A minibinder against the Arthrobacter EthD protein

The starting design is a 93-residue minibinder that rests on its target, EthD from Arthrobacter, mainly through its first and third helices and two strands. All structures and binding outcomes described here come from computation, not from measurement.

Target sequence: MDHTYSGVMLVTTTPQAGVDEAEFNAWYDNTHLAEIRERVPGIEAVERFRTQADGQPPRYLAVYRISRPASDILADMQGADLSDATPWFDAGEHPPVITSYDAVR

Starting binder sequence: SEKVKLAIKNQKLAEKVLDAAKDGDEEALRAAVSEVKSEEDLKNLINSLKFLLSYGARPNEEFEDGSYDFEHIPYAGINLKELVAKVKEIYAQ

The predicted pose of the binder on its target:
Amino acid sequence: MDHTYSGVMLVTTTPQAGVDEAEFNAWYDNTHLAEIRERVPGIEAVERFRTQADGQPPRYLAVYRISRPASDILADMQGADLSDATPWFDAGEHPPVITSYDAVR
Amino acid sequence: SEKVKLAIKNQKLAEKVLDAAKDGDEEALRAAVSEVKSEEDLKNLINSLKFLLSYGARPNEEFEDGSYDFEHIPYAGINLKELVAKVKEIYAQ
């Protein structure tokens, strides 16, 4: 096994109705991602983006550059005792979506 | 991996709990919580409930070829704090 794994995990989310976007982003960046990066090995970088679409609820993309398979990353996130995200994410009408891709190289 | 297998086990128990809560089925809820045999198992269940309610996403079962996929399962309408309190109450007795 001479290859080191690399890939990306893509997470799209919408703030729960009534949540201020500035507060959502502060929580995401300063609490949620901080806990994840502290507690989940194999996350090399995270960048966040917002859709420019008008007339729709805001949609955010978090791009994780990962050095372990996304399945292992998610399993560790599940067990990491992260702070409660349910007040922040719309889990109903526009729920989080997670997809992943291995590096092609 | 070993971590993914544990996560799938905990996710299956968490789904039993969430399904019972969604249906208002007290008997099913108590039965699911009765599978919890230790404080460590309880913590794993609570973390799994928190994750599923937050993201609605979970690891799928690992296939024979080692592949892995993600499945979105929304559990809208369930209050995490209330559910965790009920689960802890049942576990204590």

The binder's first helix lies along the target helix that runs from Ala70 to Gly79. From the binder's third helix, Lys50 pairs with target Asp81, Phe51 leans on target Met77 and Gln78, and Tyr55 reaches target His32. The binder's strands meet target Leu74, Pro95, Pro96 and Ile98. Each step mutates the binder, working from the best design so far.

Step 1. Y55H is expected to reduce affinity. Binder Tyr55 hydrogen-bonds to target His32 and nestles among target Met77, Phe89, Pro96 and Ile98, whereas histidine keeps only Phe89. The smaller, more polar ring probably cannot span this largely hydrophobic pocket. The starting design stays.

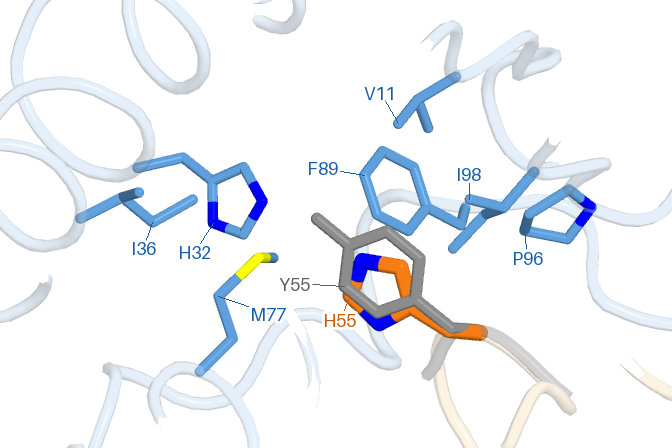
Y55H, with the old side chain in gray, the new one in orange, and target residues including His32, Met77 and Phe89 in blue. These views use one predicted model apiece and draw its polar contacts as dashes; the text counts only contacts that most of the models share.

Step 2. With N10Q and Y55H together, predicted affinity decreases. Binder residue 10, in the first helix, only grazes target Gln78 as either amide. Binder His55 again holds target Phe89 and loses the rest of the pocket, the likely cause given step 1. Neither mutation is kept.

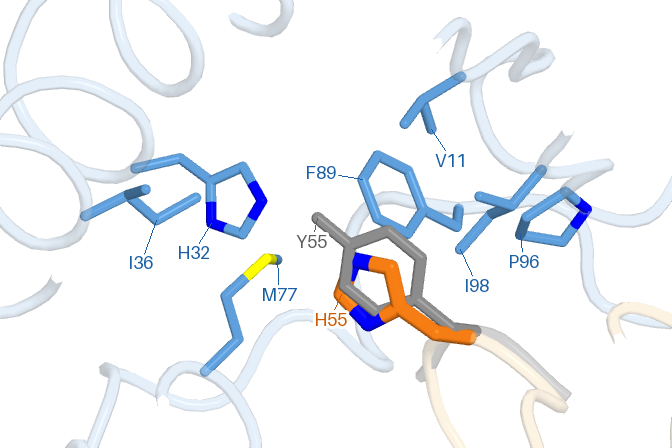
Y55H among target residues including His32, Phe89, Pro96 and Ile98.

Step 3. V4G with F70L is inferior by the score and is dropped. Glycine removes the side chain that binder Val4 rests against target Ser71 and Asp72, and it generally destabilizes helices. On the binder's second strand, residue 70 trades target Leu74 for Ile98. Either change could be responsible.

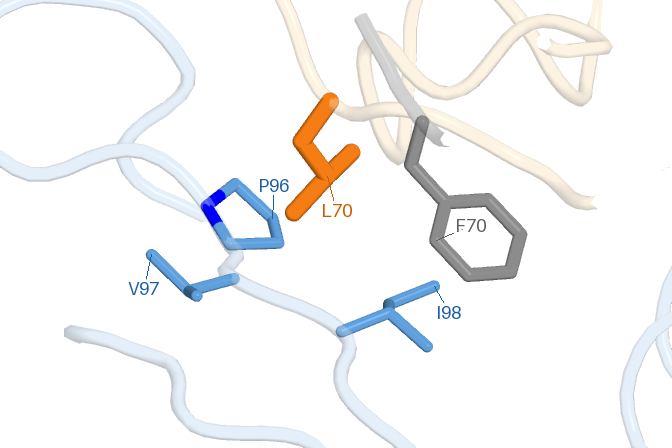
F70L near target Pro96, Val97 and Ile98, with the old binder overlaid on the new pose.

Step 4. F51W leaves computed binding about the same. The larger ring keeps target Met77 and Gln78 and extends to target Leu74 and Ile98, while binder Val4 slips off target Asp72. The site appears to have room for tryptophan without rewarding it, and the binder retains Phe51.

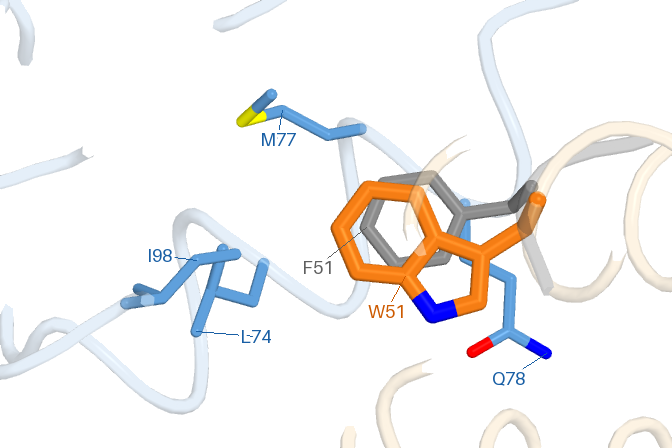
F51W beside target Leu74, Met77, Gln78 and Ile98.

Step 5. When A7L and S54M are combined, computed binding goes down. Binder Leu7 leans on target Gln78 but loses alanine's backbone hydrogen bond to it and its contact with target Ala75. Binder Met54 keeps target Ala85 and adds Leu82, while binder Ser48 stops packing against target Gln78. Added bulk may unsettle the helices, though the two effects are not separated. Both mutations are discarded.

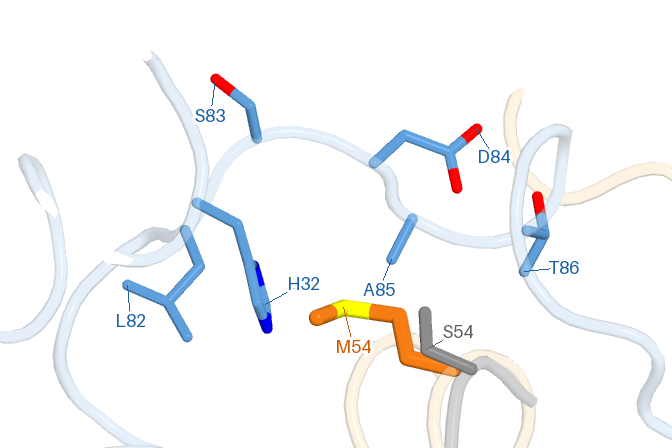
S54M with target His32 and the target loop from Leu82 to Thr86.

Step 6. Y55Q is expected to reduce affinity sharply and is rejected. The variant cannot be placed reliably on the target, so its contacts are unknown. Glutamine can form hydrogen bonds, but it presumably lacks the reach and broad aromatic face that tyrosine offers target His32 and its hydrophobic neighbors.

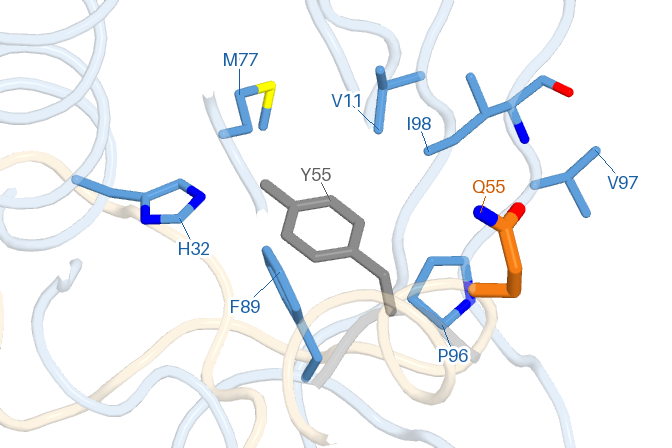
Y55Q overlaid on the earlier design's pose, near target His32, Met77, Phe89 and Ile98.

Step 7. A76E makes little difference to predicted affinity. This binder loop position has no lasting contact with the target as alanine or glutamate, so the added charge probably finds nothing to act on. The starting design remains the best design so far.

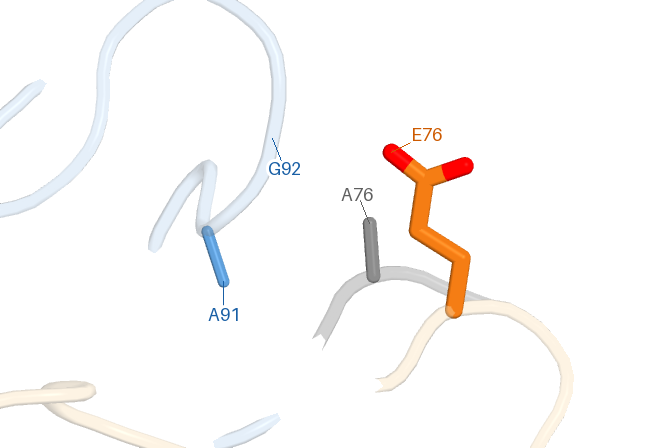
A76E with target Ala91 and Gly92.

Step 8. With P59F, predicted affinity increases. Binder Pro59, in the first strand, only brushes target Gln78, whereas phenylalanine lies against Ser71, Leu74 and Ala75 of the target helix. The gain may come from covering that surface, from relieving a strand of proline, or both. This becomes the best design so far.

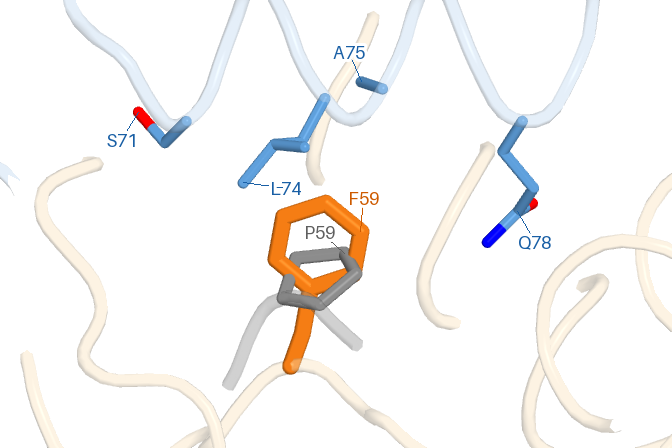
P59F beside target Ser71, Leu74, Ala75 and Gln78.

Step 9. K12R is roughly level by the score and is not adopted. Neither lysine nor arginine at this spot in the binder's first helix engages the target steadily, and the charge is unchanged. Binder Ser54 loses its contact with target Ala85 at no evident cost.

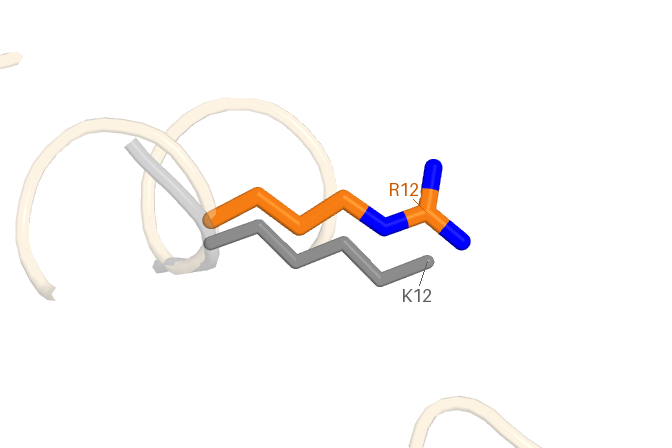
K12R, with no target residue near enough to be drawn.

Step 10. N10Q with Y55Q is expected to reduce affinity. Binder residue 10 still only skims target Gln78, while binder Gln55 loses the hydrogen bond to target His32 and hardly reaches target Phe89, Pro96 and Ile98. An underfilled pocket is again the likely explanation, and the pair is dropped.

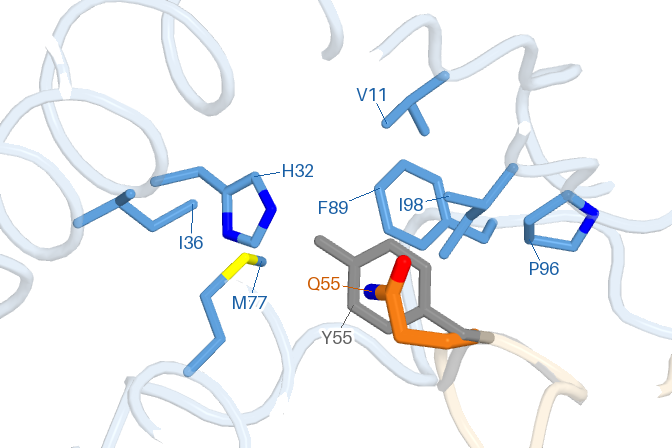
Y55Q among target residues including His32, Phe89, Pro96 and Ile98.

Step 11. After L80E, computed binding goes down. Leu80, in the binder's fourth helix, rests on target Asp84 and Thr86. Glutamate keeps both contacts but brings a negative charge close to the aspartate, which suggests repulsion. Leucine is retained.

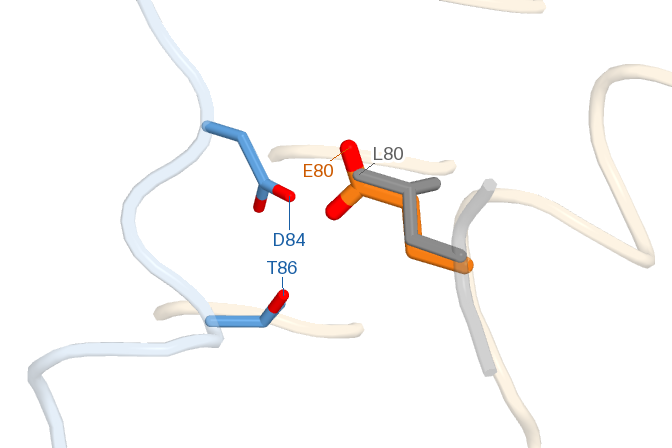
L80E next to target Asp84 and Thr86.

Step 12. K50L with L80R is inferior by the score. Binder Arg80 gains a salt bridge to target Asp84 and a hydrogen bond to target Thr86. Binder Leu50, however, gives up lysine's salt bridge to target Asp81 and its hydrogen bond to the backbone of target Leu82. That loss may outweigh the gain, but neither mutation is tested alone, and neither is kept.

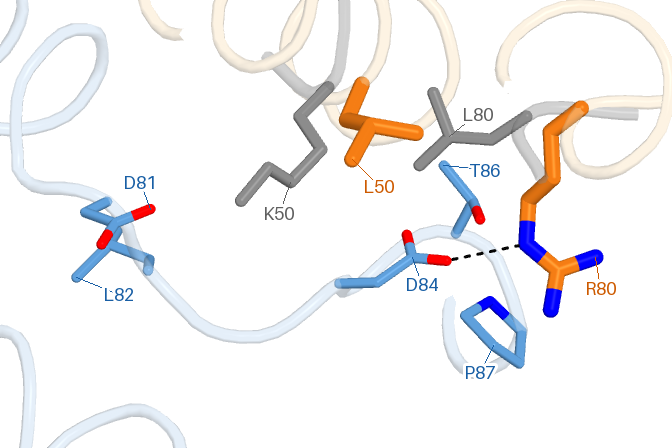
K50L and L80R with target Asp81, Leu82, Asp84, Thr86 and Pro87.

Step 13. F63N with H72S is expected to enhance affinity. Binder loop residue 63 has no stable target contact in either form. Binder Ser72 loses histidine's hydrogen bond to the backbone of target Pro96, while binder Tyr55 trades target Pro96 for Val11 and binder Phe70 picks up target Ala70. These mixed shifts do not clearly explain the gain. Both mutations enter the best design so far.

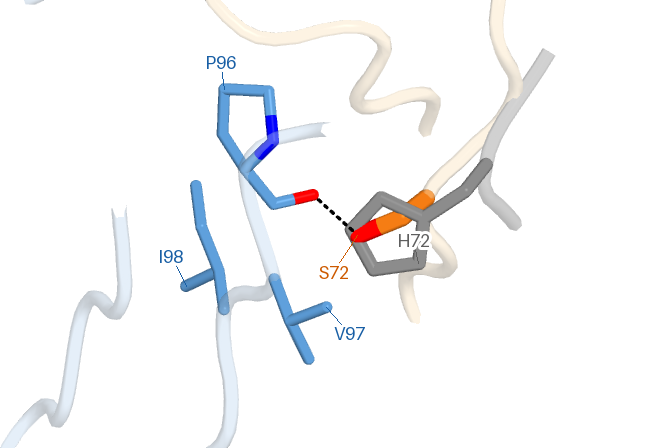
H72S near target Pro96, Val97 and Ile98.

Step 14. With S54Y, predicted affinity decreases steeply. Binder Ser54 sits lightly against the target loop around Ala85, whereas tyrosine presses on target Thr86 and Ala91. Contacts shift well beyond this site: binder Lys50 loses its salt bridge to target Asp81, and binder Ala7 leaves target Ala75. The large ring seems to push the binder out of position, so serine stays.

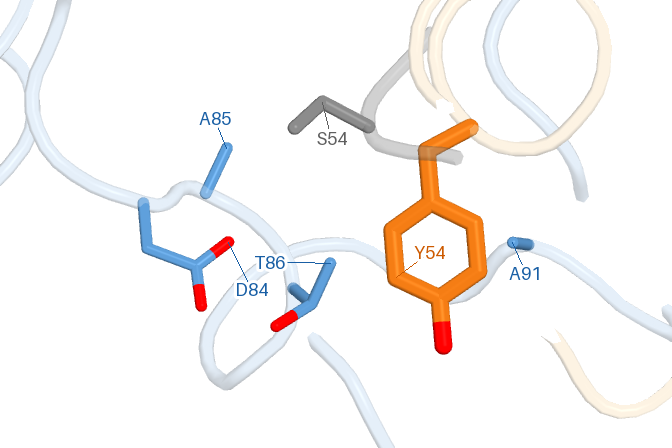
S54Y beside target Asp84, Ala85, Thr86 and Ala91.

Step 15. N47Y and F70Q together send computed binding down. Tyr47, in the binder's third helix, settles against target Gly79 and Asp81. Binder Phe70 by now covers target Ala70, Leu74, Ile98 and Thr99, of which glutamine keeps only Leu74. Losing aromatic cover on this mostly nonpolar patch is a plausible cause, though not an isolated one. The pair is set aside.

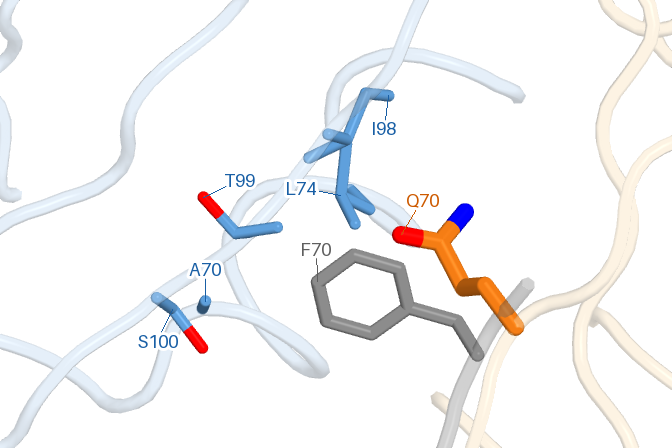
F70Q with target Ala70, Leu74, Ile98, Thr99 and Ser100.

Step 16. Q11K is inferior by the score and is not carried forward. Gln11, in the binder's first helix, makes no persistent contact, and lysine just grazes target Gln78. Binder Phe51 loses target Leu74 while other contacts form elsewhere, so the interface offers no clear explanation.

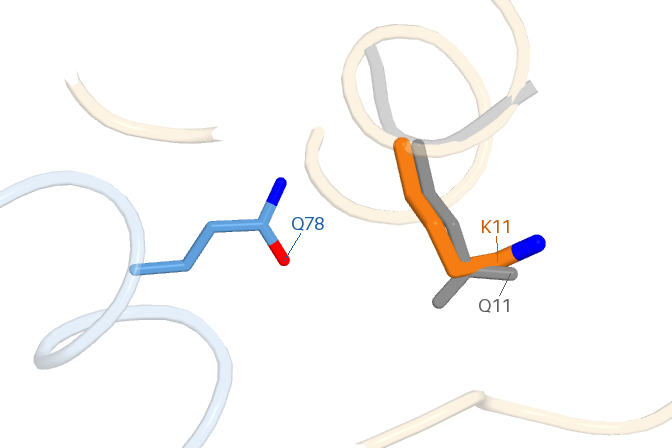
Q11K near target Gln78.

Step 17. With A57V and F59Q, both in the binder's first strand, computed binding goes up. Binder Val57 sits against target Ile98, which alanine scarcely reaches, and its branched side chain suits a strand. Binder Gln59 gives up target Leu74 and Ala75 but hydrogen-bonds to the backbone of target Ser71. Either mutation or both may supply the gain, and the pair joins the best design so far.

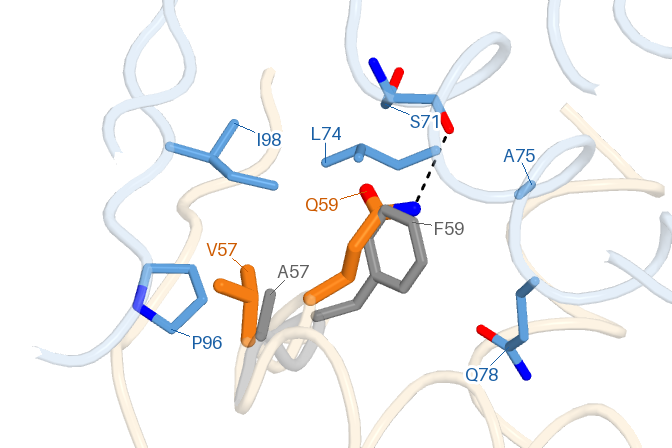
A57V and F59Q with target residues including Ser71, Leu74, Ala75 and Ile98.

Step 18. Y55H with V57I is expected to reduce affinity. Binder Ile57 spreads across target Pro96, Val97 and Ile98, but binder His55 loses target His32, Met77 and Ile98. The resemblance to step 1 points to the histidine, leaving the effect of isoleucine unknown. Neither is kept.

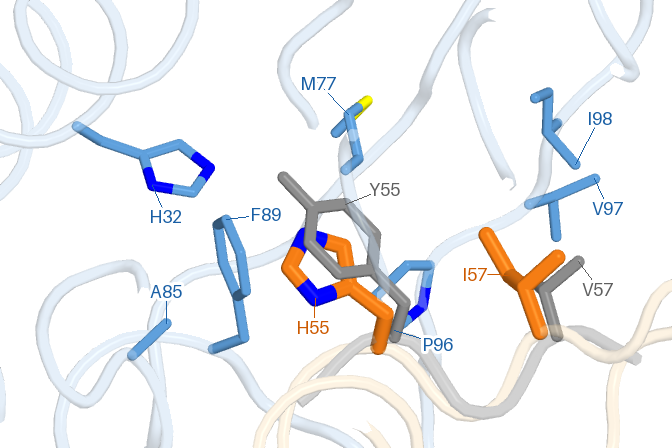
Y55H and V57I with target residues including His32, Met77, Phe89 and Ile98.

The best design overall comes from step 17. It differs from the start by A57V, P59Q, F63N and H72S, its predicted affinity is far higher, and its interface is modelled with confidence.

Final binder sequence: SEKVKLAIKNQKLAEKVLDAAKDGDEEALRAAVSEVKSEEDLKNLINSLKFLLSYGVRQNEENEDGSYDFESIPYAGINLKELVAKVKEIYAQ

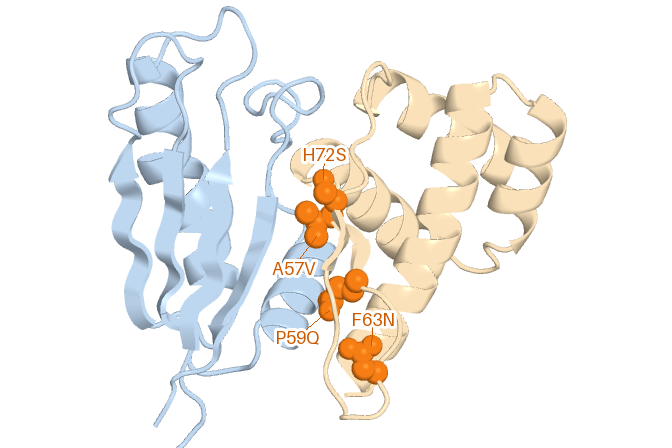
The final complex, with the target in pale blue, the binder in pale orange and side chains that differ from the start as orange spheres.

The predictions most clearly favor tyrosine at binder position 55, hydrogen-bonded to target His32 and surrounded by target Met77, Phe89 and Ile98. Every variant with histidine or glutamine there fares worse. Binder position 51 accepts phenylalanine or tryptophan, and position 59 does well with a side chain that reaches the target helix at Ser71. On the weaker evidence of paired mutations, the predictions also favor a binder with Phe70 over target Leu74, Val57 against target Ile98, Lys50 paired with target Asp81, and Asn63 together with Ser72.

They disfavor a negative charge at binder position 80, beside target Asp84, a bulky ring at position 54 and, for unclear reasons, lysine at position 11. More tentatively, they argue against glycine at position 4 and leucine at position 7, where the binder's first helix lies against the target.